# Fitting a nanobody to the helices and N-terminal loop of an HPt domain

How does a binder cover a greasy surface while also satisfying the polar groups scattered through it? That is the problem posed by this site on an HPt domain-containing protein from Candidatus Roizmanbacteria. Its helices mix aliphatic side chains and tyrosines with lysine, glutamate and glutamine, and an adjoining N-terminal loop offers backbone hydrogen bonds. Every structure and every conclusion about binding here comes from computational prediction, with nothing measured.

Target sequence: MPVDLNEYKQLYLETASDKLSEMTDLLSAVEQRHDPKAQADFHRLAHSIKSQSLVMGYYQLGLAGKILEALFRAVQKDQIKLDTNIFEIIKKTLNAMNQSLISIQSQQGELNLSHEIQSLEEHTKIRLLDP

Starting nanobody: QVQLVESGGGLVQAGGSLRLSCAASGYTSSIAIMGWYRQAPGKERELVAGIFIGDGSTYYADSVKGRFTISRDNAKNTVYLQMNSLKPEDTAVYYCAAVVEGEYFKAYWGQGTQVTVSS

Structure prediction before any mutation:
Amino acid sequence: MPVDLNEYKQLYLETASDKLSEMTDLLSAVEQRHDPKAQADFHRLAHSIKSQSLVMGYYQLGLAGKILEALFRAVQKDQIKLDTNIFEIIKKTLNAMNQSLISIQSQQGELNLSHEIQSLEEHTKIRLLDP
Amino acid sequence: QVQLVESGGGLVQAGGSLRLSCAASGYTSSIAIMGWYRQAPGKERELVAGIFIGDGSTYYADSVKGRFTISRDNAKNTVYLQMNSLKPEDTAVYYCAAVVEGEYFKAYWGQGTQVTVSS
């Protein structure tokens, strides 16, 4: 028997918006202090955005969450250093994700985030298909 | 394959409490949502409470807010529905459901457990 996931939509939108707001604050802490706890918390929230967006069928938001998750996993392992350009791209990505939530709320569906995702892939050398 | 087993239903007087359990087994690592649904005779099955497994955020139908609490046991892949201040209109078969990541049109269902609230 199928389920109607629409009843979860408002919970998803509310909690995703809260996560993006928290991620924005955490990003500032990472930028200013290289805070390891902020890095770990950002990674955890990115994972949650990825997972919840995919279960709701919001593929673009899921991919954005996935690349942010992979990026901060690599940052935690000292495999990637975040520079000013990458921080700006992350900020733009978070803003675009938030605009996509607004679009979903307005019943216009999620926005295409491929530009933001491609920009992260190019500047971080992270590939979403990771063998 | 995800298998769900509900327990904890029964007969209770109005104002009383029951606690339902739903134990998940099988390929549980990909479960993204678990929820409780109910179906009263002659009515459609309705979502009562749900939980996103990853962050623990919870949904409640308006008719149960403040009376019912959904929770999970991280160690046992089990979700609970604590039902307080029960009313006769809560009488229904209660079903547990799980939605797997990437399978957003497909749910796995338990067998259901009867809750009967007498006046």

Numbering is sequential along each chain and follows no antibody scheme. At the start, binder Phe52 in CDR2 lies against target Tyr8, Leu11, Tyr12, Gln52 and Val55, while binder Asp55 forms a salt bridge with target Lys19. Swaps always name binder residues. Each mutant is built on and compared with the baseline, the best design so far.

## 1. Tyr104Ile + Phe105Leu

Tyr104Ile + Phe105Leu is expected to lower affinity sharply. These CDR3 aromatics only graze the target, Tyr104 at Leu5 and Val55, and Phe105 at Pro2 and Val3. With aliphatic replacements, no reliable binding arrangement emerges, which such light contacts do not explain. The baseline stays.

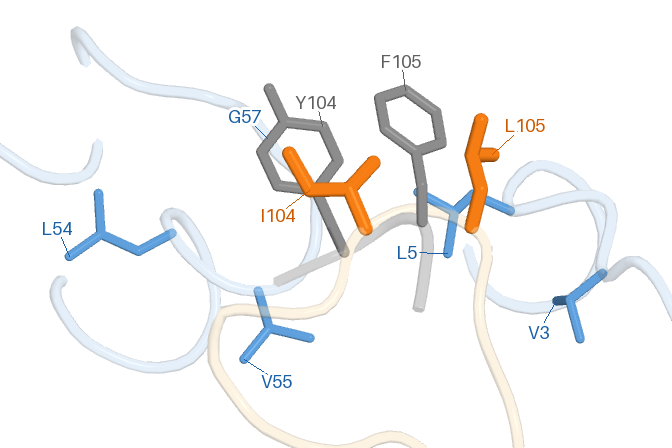
Tyr104Ile + Phe105Leu near target Val3, Leu5 and Val55, with old side chains gray, new ones orange and target residues blue. Each close-up shows one of several predicted models, with close polar atoms joined by dashes; only those that persist from model to model count as bonds in the text.

## 2. Tyr104Asp

Carrying Tyr104Asp, the predicted complex appears far less stable than the baseline and has no well-defined geometry. A carboxylate may be a poor neighbor for target Leu5 and Val55, which cannot replace the water it would shed. The swap is dropped.

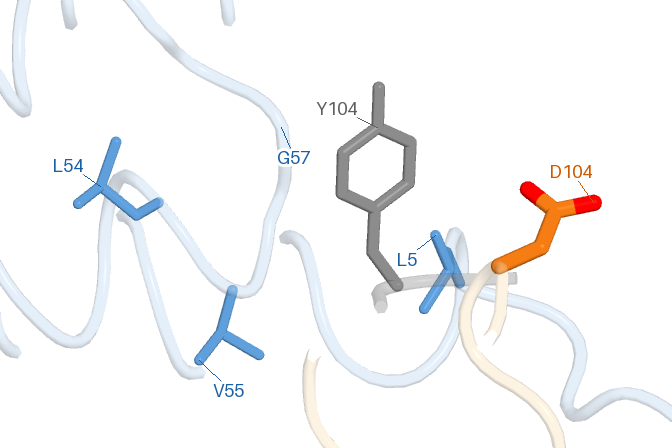
Tyr104Asp near target Leu5, Leu54 and Val55.

## 3. Ala107Asp

With Ala107Asp, the binder is greatly impaired in predicted binding. Ala107 in CDR3 rests its methyl group on target Val3, whereas the aspartate mutant cannot be placed with any certainty. That leaves no new contacts from which to read a cause, and the baseline is unchanged.

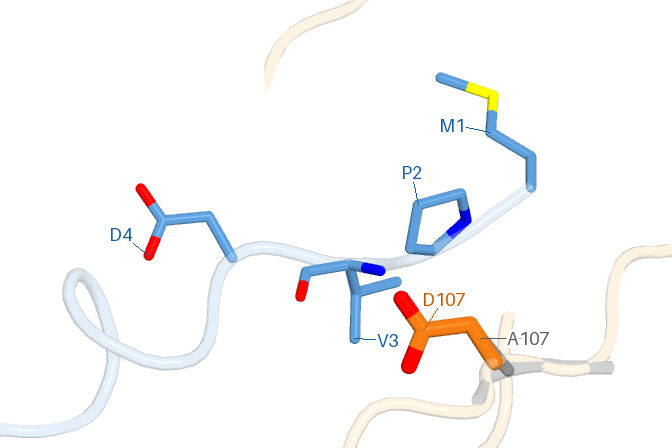
Ala107Asp, laid onto the earlier design's pose, beside target Met1, Pro2 and Val3.

## 4. Glu101Pro

Per the model, Glu101Pro probably impairs recognition severely. Glu101 in CDR3 brushes target Lys50, Ser51, Leu54 and Val55. Proline removes a charge and restricts the backbone, but the mutant's placement is too uncertain to show whether either matters. It is set aside.

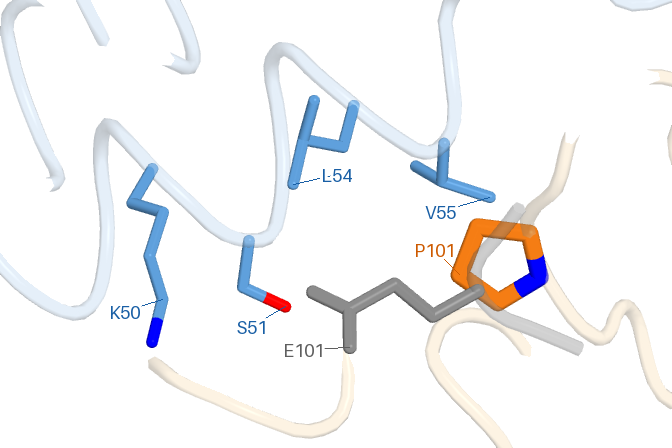
Glu101Pro, laid onto the earlier design's pose, near target Lys50, Ser51, Leu54 and Val55.

## 5. Gly50Tyr + Glu101Trp

The Gly50Tyr + Glu101Trp mutant is predicted to underperform the baseline by a wide margin. Gly50 in CDR2 just reaches target Tyr8, and Glu101 skims the helix bearing target Leu54. No dependable complex forms with the large rings. Either could crowd the interface, and neither is kept.

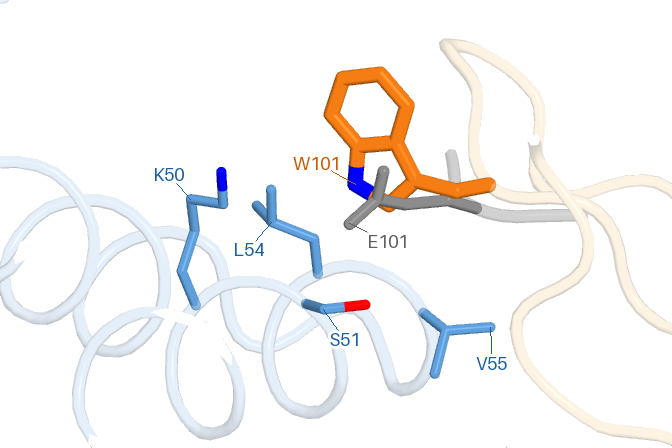
Glu101Trp, laid onto the earlier design's pose, near target Lys50, Leu54 and Val55.

## 6. Ser57Pro + Glu101Pro

Ser57Pro + Glu101Pro is expected to raise affinity, and becomes the baseline. Ser57 in CDR2 only grazes target Leu11, Thr15 and Gln52, but Pro57 settles against Leu11 and Thr15. Pro101 likewise turns glancing contact into packing against target Leu54 and Val55.

Proline's compact, nonpolar ring plausibly suits both patches, and it may steady the loops. This mutant differs from mutant 4 only by Pro57, so that residue matters alongside Pro101. Whether it would help alone is untested.

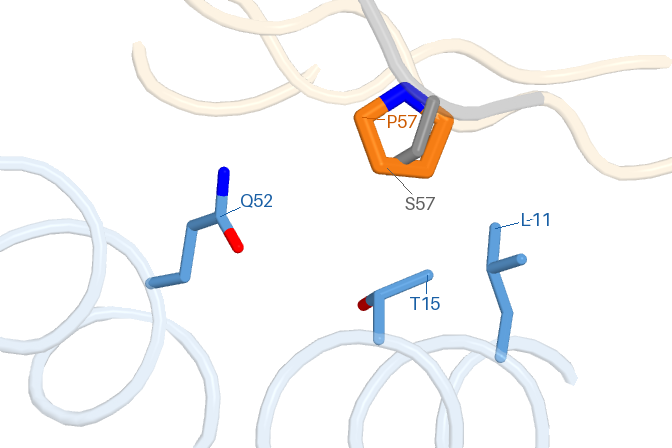
Ser57Pro beside target Leu11, Thr15 and Gln52.

## 7. Phe52Thr + Val99Ile

Carrying Phe52Thr + Val99Ile, the modelled complex appears much less stable, with no trustworthy arrangement. In the baseline, Phe52 spans target Tyr8, Leu11, Tyr12, Gln52 and Met56, while Val99 in CDR3 meets target Val3 and Leu5. Threonine seems too small to replace the ring, though the longer isoleucine may also contribute. Both are dropped.

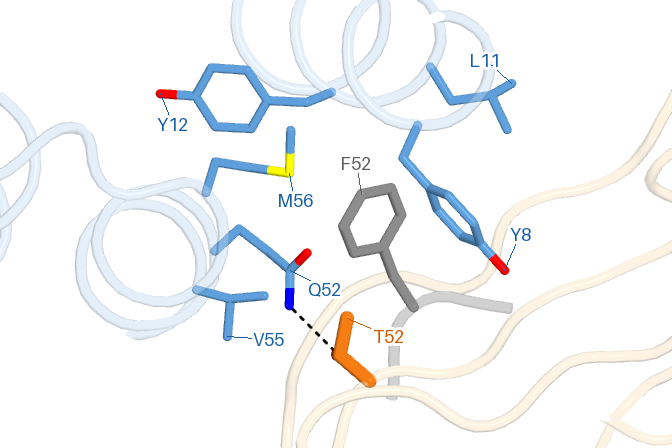
Phe52Thr among target Tyr8, Leu11, Tyr12, Gln52 and Met56.

## 8. Ala32Gly

With Ala32Gly, the binder is improved in predicted binding, and the swap is carried forward. Removing this CDR1 methyl group loosens contact with target Val55, while binder framework residue Tyr37 gains contact with target Val3. The extra room or backbone freedom may let the nanobody seat better, so a lost local contact need not be a net loss.

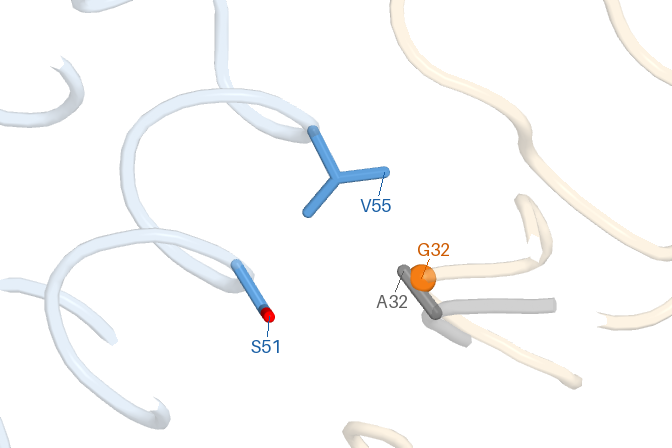
Ala32Gly near target Ser51 and Val55.

## 9. Gly35Phe + Ile53Gln

Per the model, Gly35Phe + Ile53Gln probably does great harm to recognition. Gly35 in CDR1 lies at the edge of target Tyr8, and Ile53 in CDR2 skims target Gln52. The mutant finds no convincing fit. A phenyl ring may lack room at position 35, but the swaps cannot be separated, and neither stays.

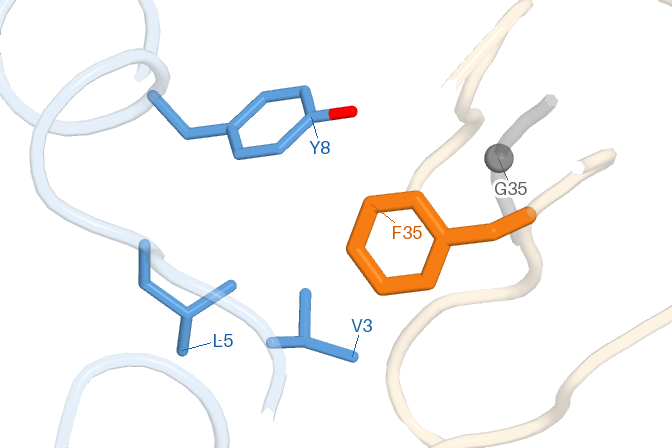
Gly35Phe near target Val3, Leu5 and Tyr8.

## 10. Gly50Thr + Phe105Ile

The Gly50Thr + Phe105Ile mutant is predicted to fall far short of the baseline, and its position on the target is unresolved. Threonine adds a branched side chain near target Tyr8, while isoleucine replaces a ring that now rests on target Leu5. Crowding or lost packing could be responsible. The baseline holds.

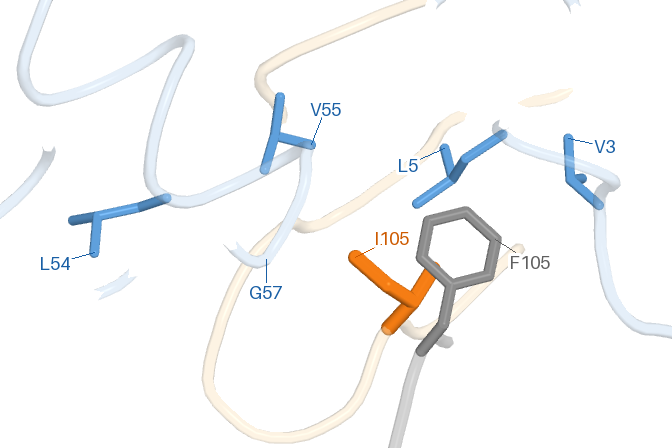
Phe105Ile, laid onto the earlier design's pose, near target Val3, Leu5 and Val55.

## 11. Ile33Val

Ile33Val is expected to lower affinity greatly. Ile33 in CDR1 bridges target Tyr8 and Val55. Valine, shorter by one carbon, keeps only Tyr8, and binder Tyr37 also loses target Val3. Hydrophobic character alone seems insufficient here, since the side chain also needs reach. Isoleucine stays.

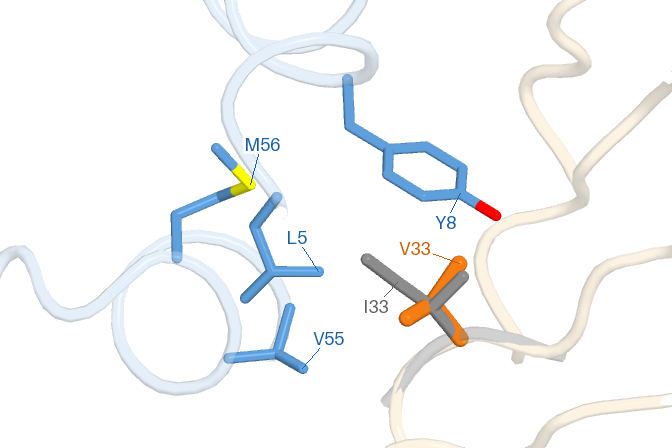
Ile33Val near target Leu5, Tyr8, Val55 and Met56.

## 12. Tyr104Pro + Ala107Asp

Carrying Tyr104Pro + Ala107Asp, the predicted complex appears far more stable, making this the new baseline. Position 104 has no steady target contact before or after. Asp107 keeps alanine's contact with target Val3, adds Pro2, and hydrogen-bonds to the Val3 backbone. Binder Arg45 gains a hydrogen bond to the target Met1 backbone, although binder Tyr37 leaves Val3 and binder Trp109 leaves Met1.

A carboxylate is a good acceptor for an exposed backbone NH. Yet the same swap fares badly in mutant 3, so its value apparently depends on context. Pro104 might shape CDR3 to present it, or the swaps adopted earlier might. Neither new residue can take sole credit.

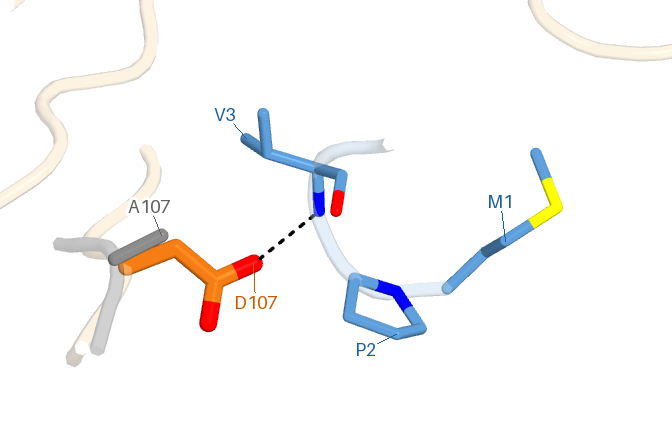
Ala107Asp beside target Met1, Pro2 and Val3.

## 13. Phe52Trp

With Phe52Trp, the binder is strongly impaired in predicted binding. Tryptophan retains target Tyr8, Leu11, Tyr12, Gln52 and Met56 but loses Val55. Binder Val99 also loses Val55, and binder Pro101 loses target Leu54. The larger ring may prop the interface apart and displace CDR3, so phenylalanine remains.

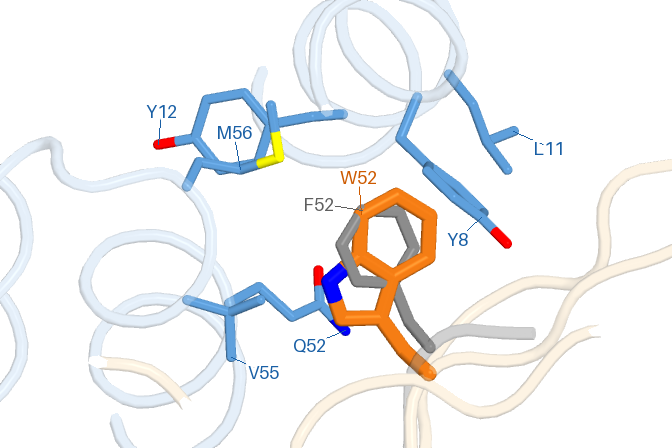
Phe52Trp among target Tyr8, Leu11, Tyr12, Gln52, Val55 and Met56.

## 14. Gly35Leu + Asp55Ser

Per the model, Gly35Leu + Asp55Ser probably weakens recognition drastically, and no credible complex emerges. Asp55 in CDR2 pairs with target Lys19 and hydrogen-bonds to target Gln52, whereas serine is shorter and cannot form a salt bridge. Leucine meanwhile adds bulk near target Tyr8. Either could be costly, and both are discarded.

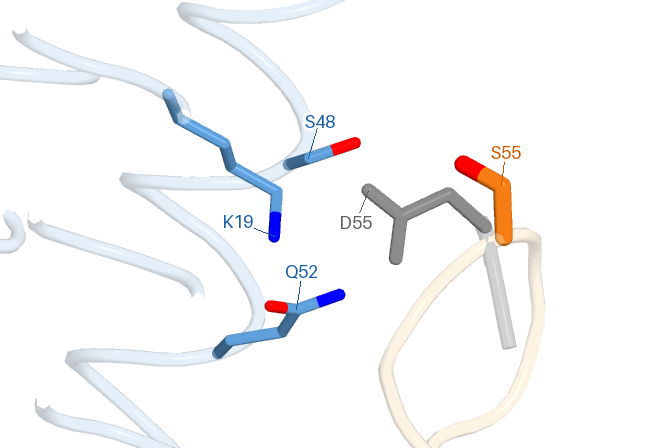
Asp55Ser, laid onto the earlier design's pose, near target Lys19, Ser48 and Gln52.

## 15. Phe52Trp + Phe105Met

The Phe52Trp + Phe105Met mutant is predicted to underperform the baseline badly. This time tryptophan keeps target Val55 but loses Leu11, and binder Val99 again loses Val55. Methionine holds target Leu5 but gives up the contact Phe105 makes with target Val3. Tryptophan alone is already damaging, so methionine's share is unclear. Neither is adopted.

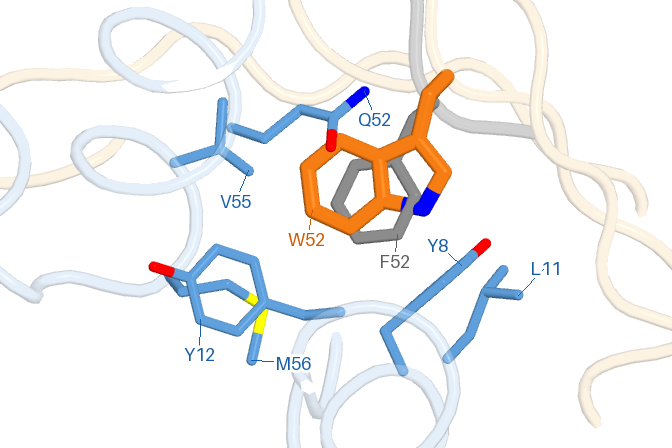
Phe52Trp near target Tyr8, Leu11, Tyr12, Val55 and Met56.

## 16. Gly32Leu + Asp55Phe

Gly32Leu + Asp55Phe is expected to lower affinity steeply, leaving the binder without a settled position. Leucine adds bulk near target Val55, where even alanine is less favorable than glycine. Phenylalanine can reproduce neither the salt bridge to target Lys19 nor the hydrogen bond to target Gln52. Both are plausible causes, and the baseline stands.

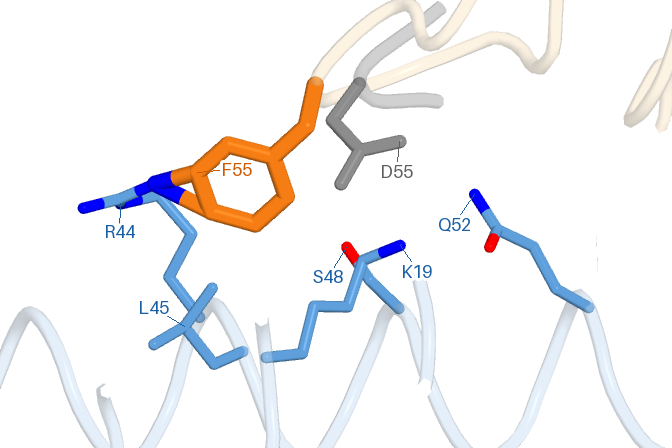
Asp55Phe near target Lys19, Ser48 and Gln52.

## 17. Phe105Leu + Asp107Pro

Carrying Phe105Leu + Asp107Pro, the modelled complex appears less stable than the baseline. Leucine keeps target Leu5 but loses Val3. Proline still lies against target Pro2 and Val3, but the hydrogen bond to the Val3 backbone disappears, as does the one from binder Arg45 to target Met1.

Binder Ile33, Tyr59 and Trp109 gain contacts with target Leu5, Glu7 and Met1, respectively. That extra packing apparently fails to repay the losses, and the pair is dropped.

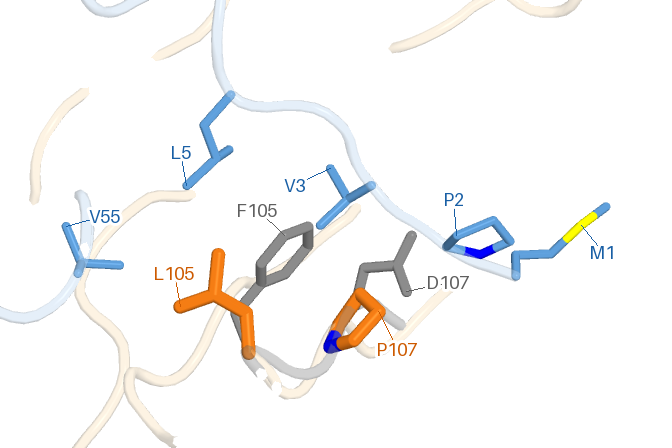
Phe105Leu + Asp107Pro near target Met1, Pro2, Val3 and Leu5.

## 18. Gly35Ala + Val99Leu

With Gly35Ala + Val99Leu, the binder is heavily impaired in predicted binding. Alanine, like glycine, only brushes target Tyr8. Leu99 keeps target Val3 but trades Leu5 and Val55 for Tyr8, while binder Asp107 loses target Pro2 and its hydrogen bond to the Val3 backbone. Added bulk at either position may shift CDR3. Neither swap is kept.

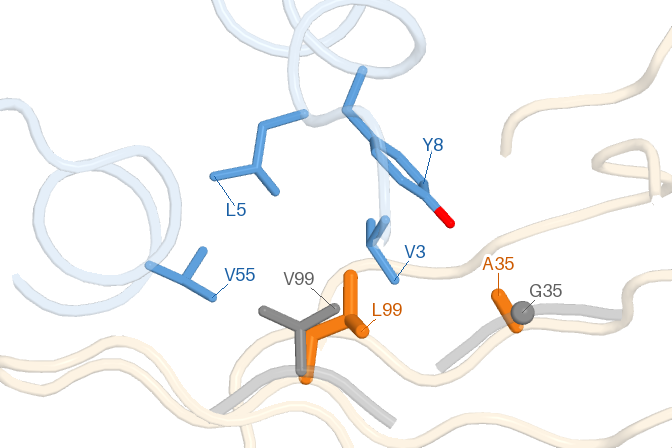
Gly35Ala + Val99Leu near target Val3, Leu5, Tyr8 and Val55.

## The resulting design

The best design overall is mutant 12, which carries Ala32Gly + Ser57Pro + Glu101Pro + Tyr104Pro + Ala107Asp. It is predicted to bind far better than the starting nanobody, and its interface is modelled with confidence.

Final sequence: QVQLVESGGGLVQAGGSLRLSCAASGYTSSIGIMGWYRQAPGKERELVAGIFIGDGPTYYADSVKGRFTISRDNAKNTVYLQMNSLKPEDTAVYYCAAVVPGEPFKDYWGQGTQVTVSS

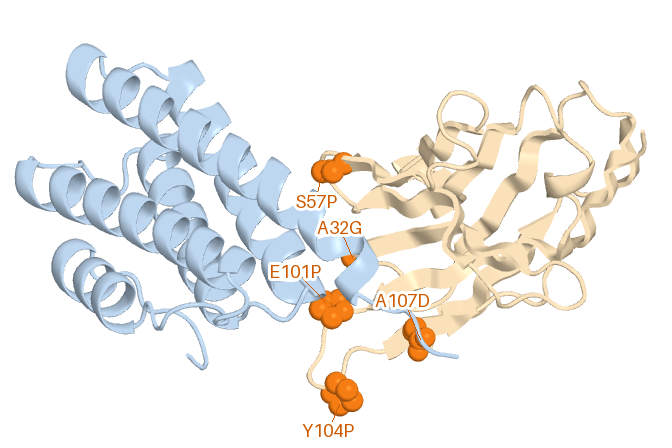
The whole final complex, with the target pale blue, the binder pale orange and side chains that differ from the start as orange spheres.

## What this target wants

The predictions favor closely sized nonpolar side chains over the helices. Binder Phe52 covers the patch around target Tyr8, Leu11 and Tyr12, and Ile33 bridges target Tyr8 and Val55. Binder Val99 and Phe105 cover target Val3 and Leu5. Compact prolines suit binder position 57, against target Leu11 and Thr15, and position 101, against target Leu54 and Val55, when present together.

Around this core, the favored design supplies specific polar partners. Binder Asp55 meets target Lys19 and Gln52, and the backbone of binder Gly102 hydrogen-bonds to target Tyr59. Binder Arg45 and Asp107 hold the backbone of the target's N-terminal loop, with Asp107 favored only in the design that also carries Pro104.

The clearest things to avoid are enlarging binder Phe52, shortening Ile33, and placing aspartate at 104. Glycine is preferred to alanine at binder position 32. The predictions also lean against filling in binder Gly35 or Gly50, enlarging Val99, or replacing Asp55 or Phe105, although those changes are tested only in pairs. Above all, they favor judging swaps in combination, because a residue that fares poorly alone can belong to the best design.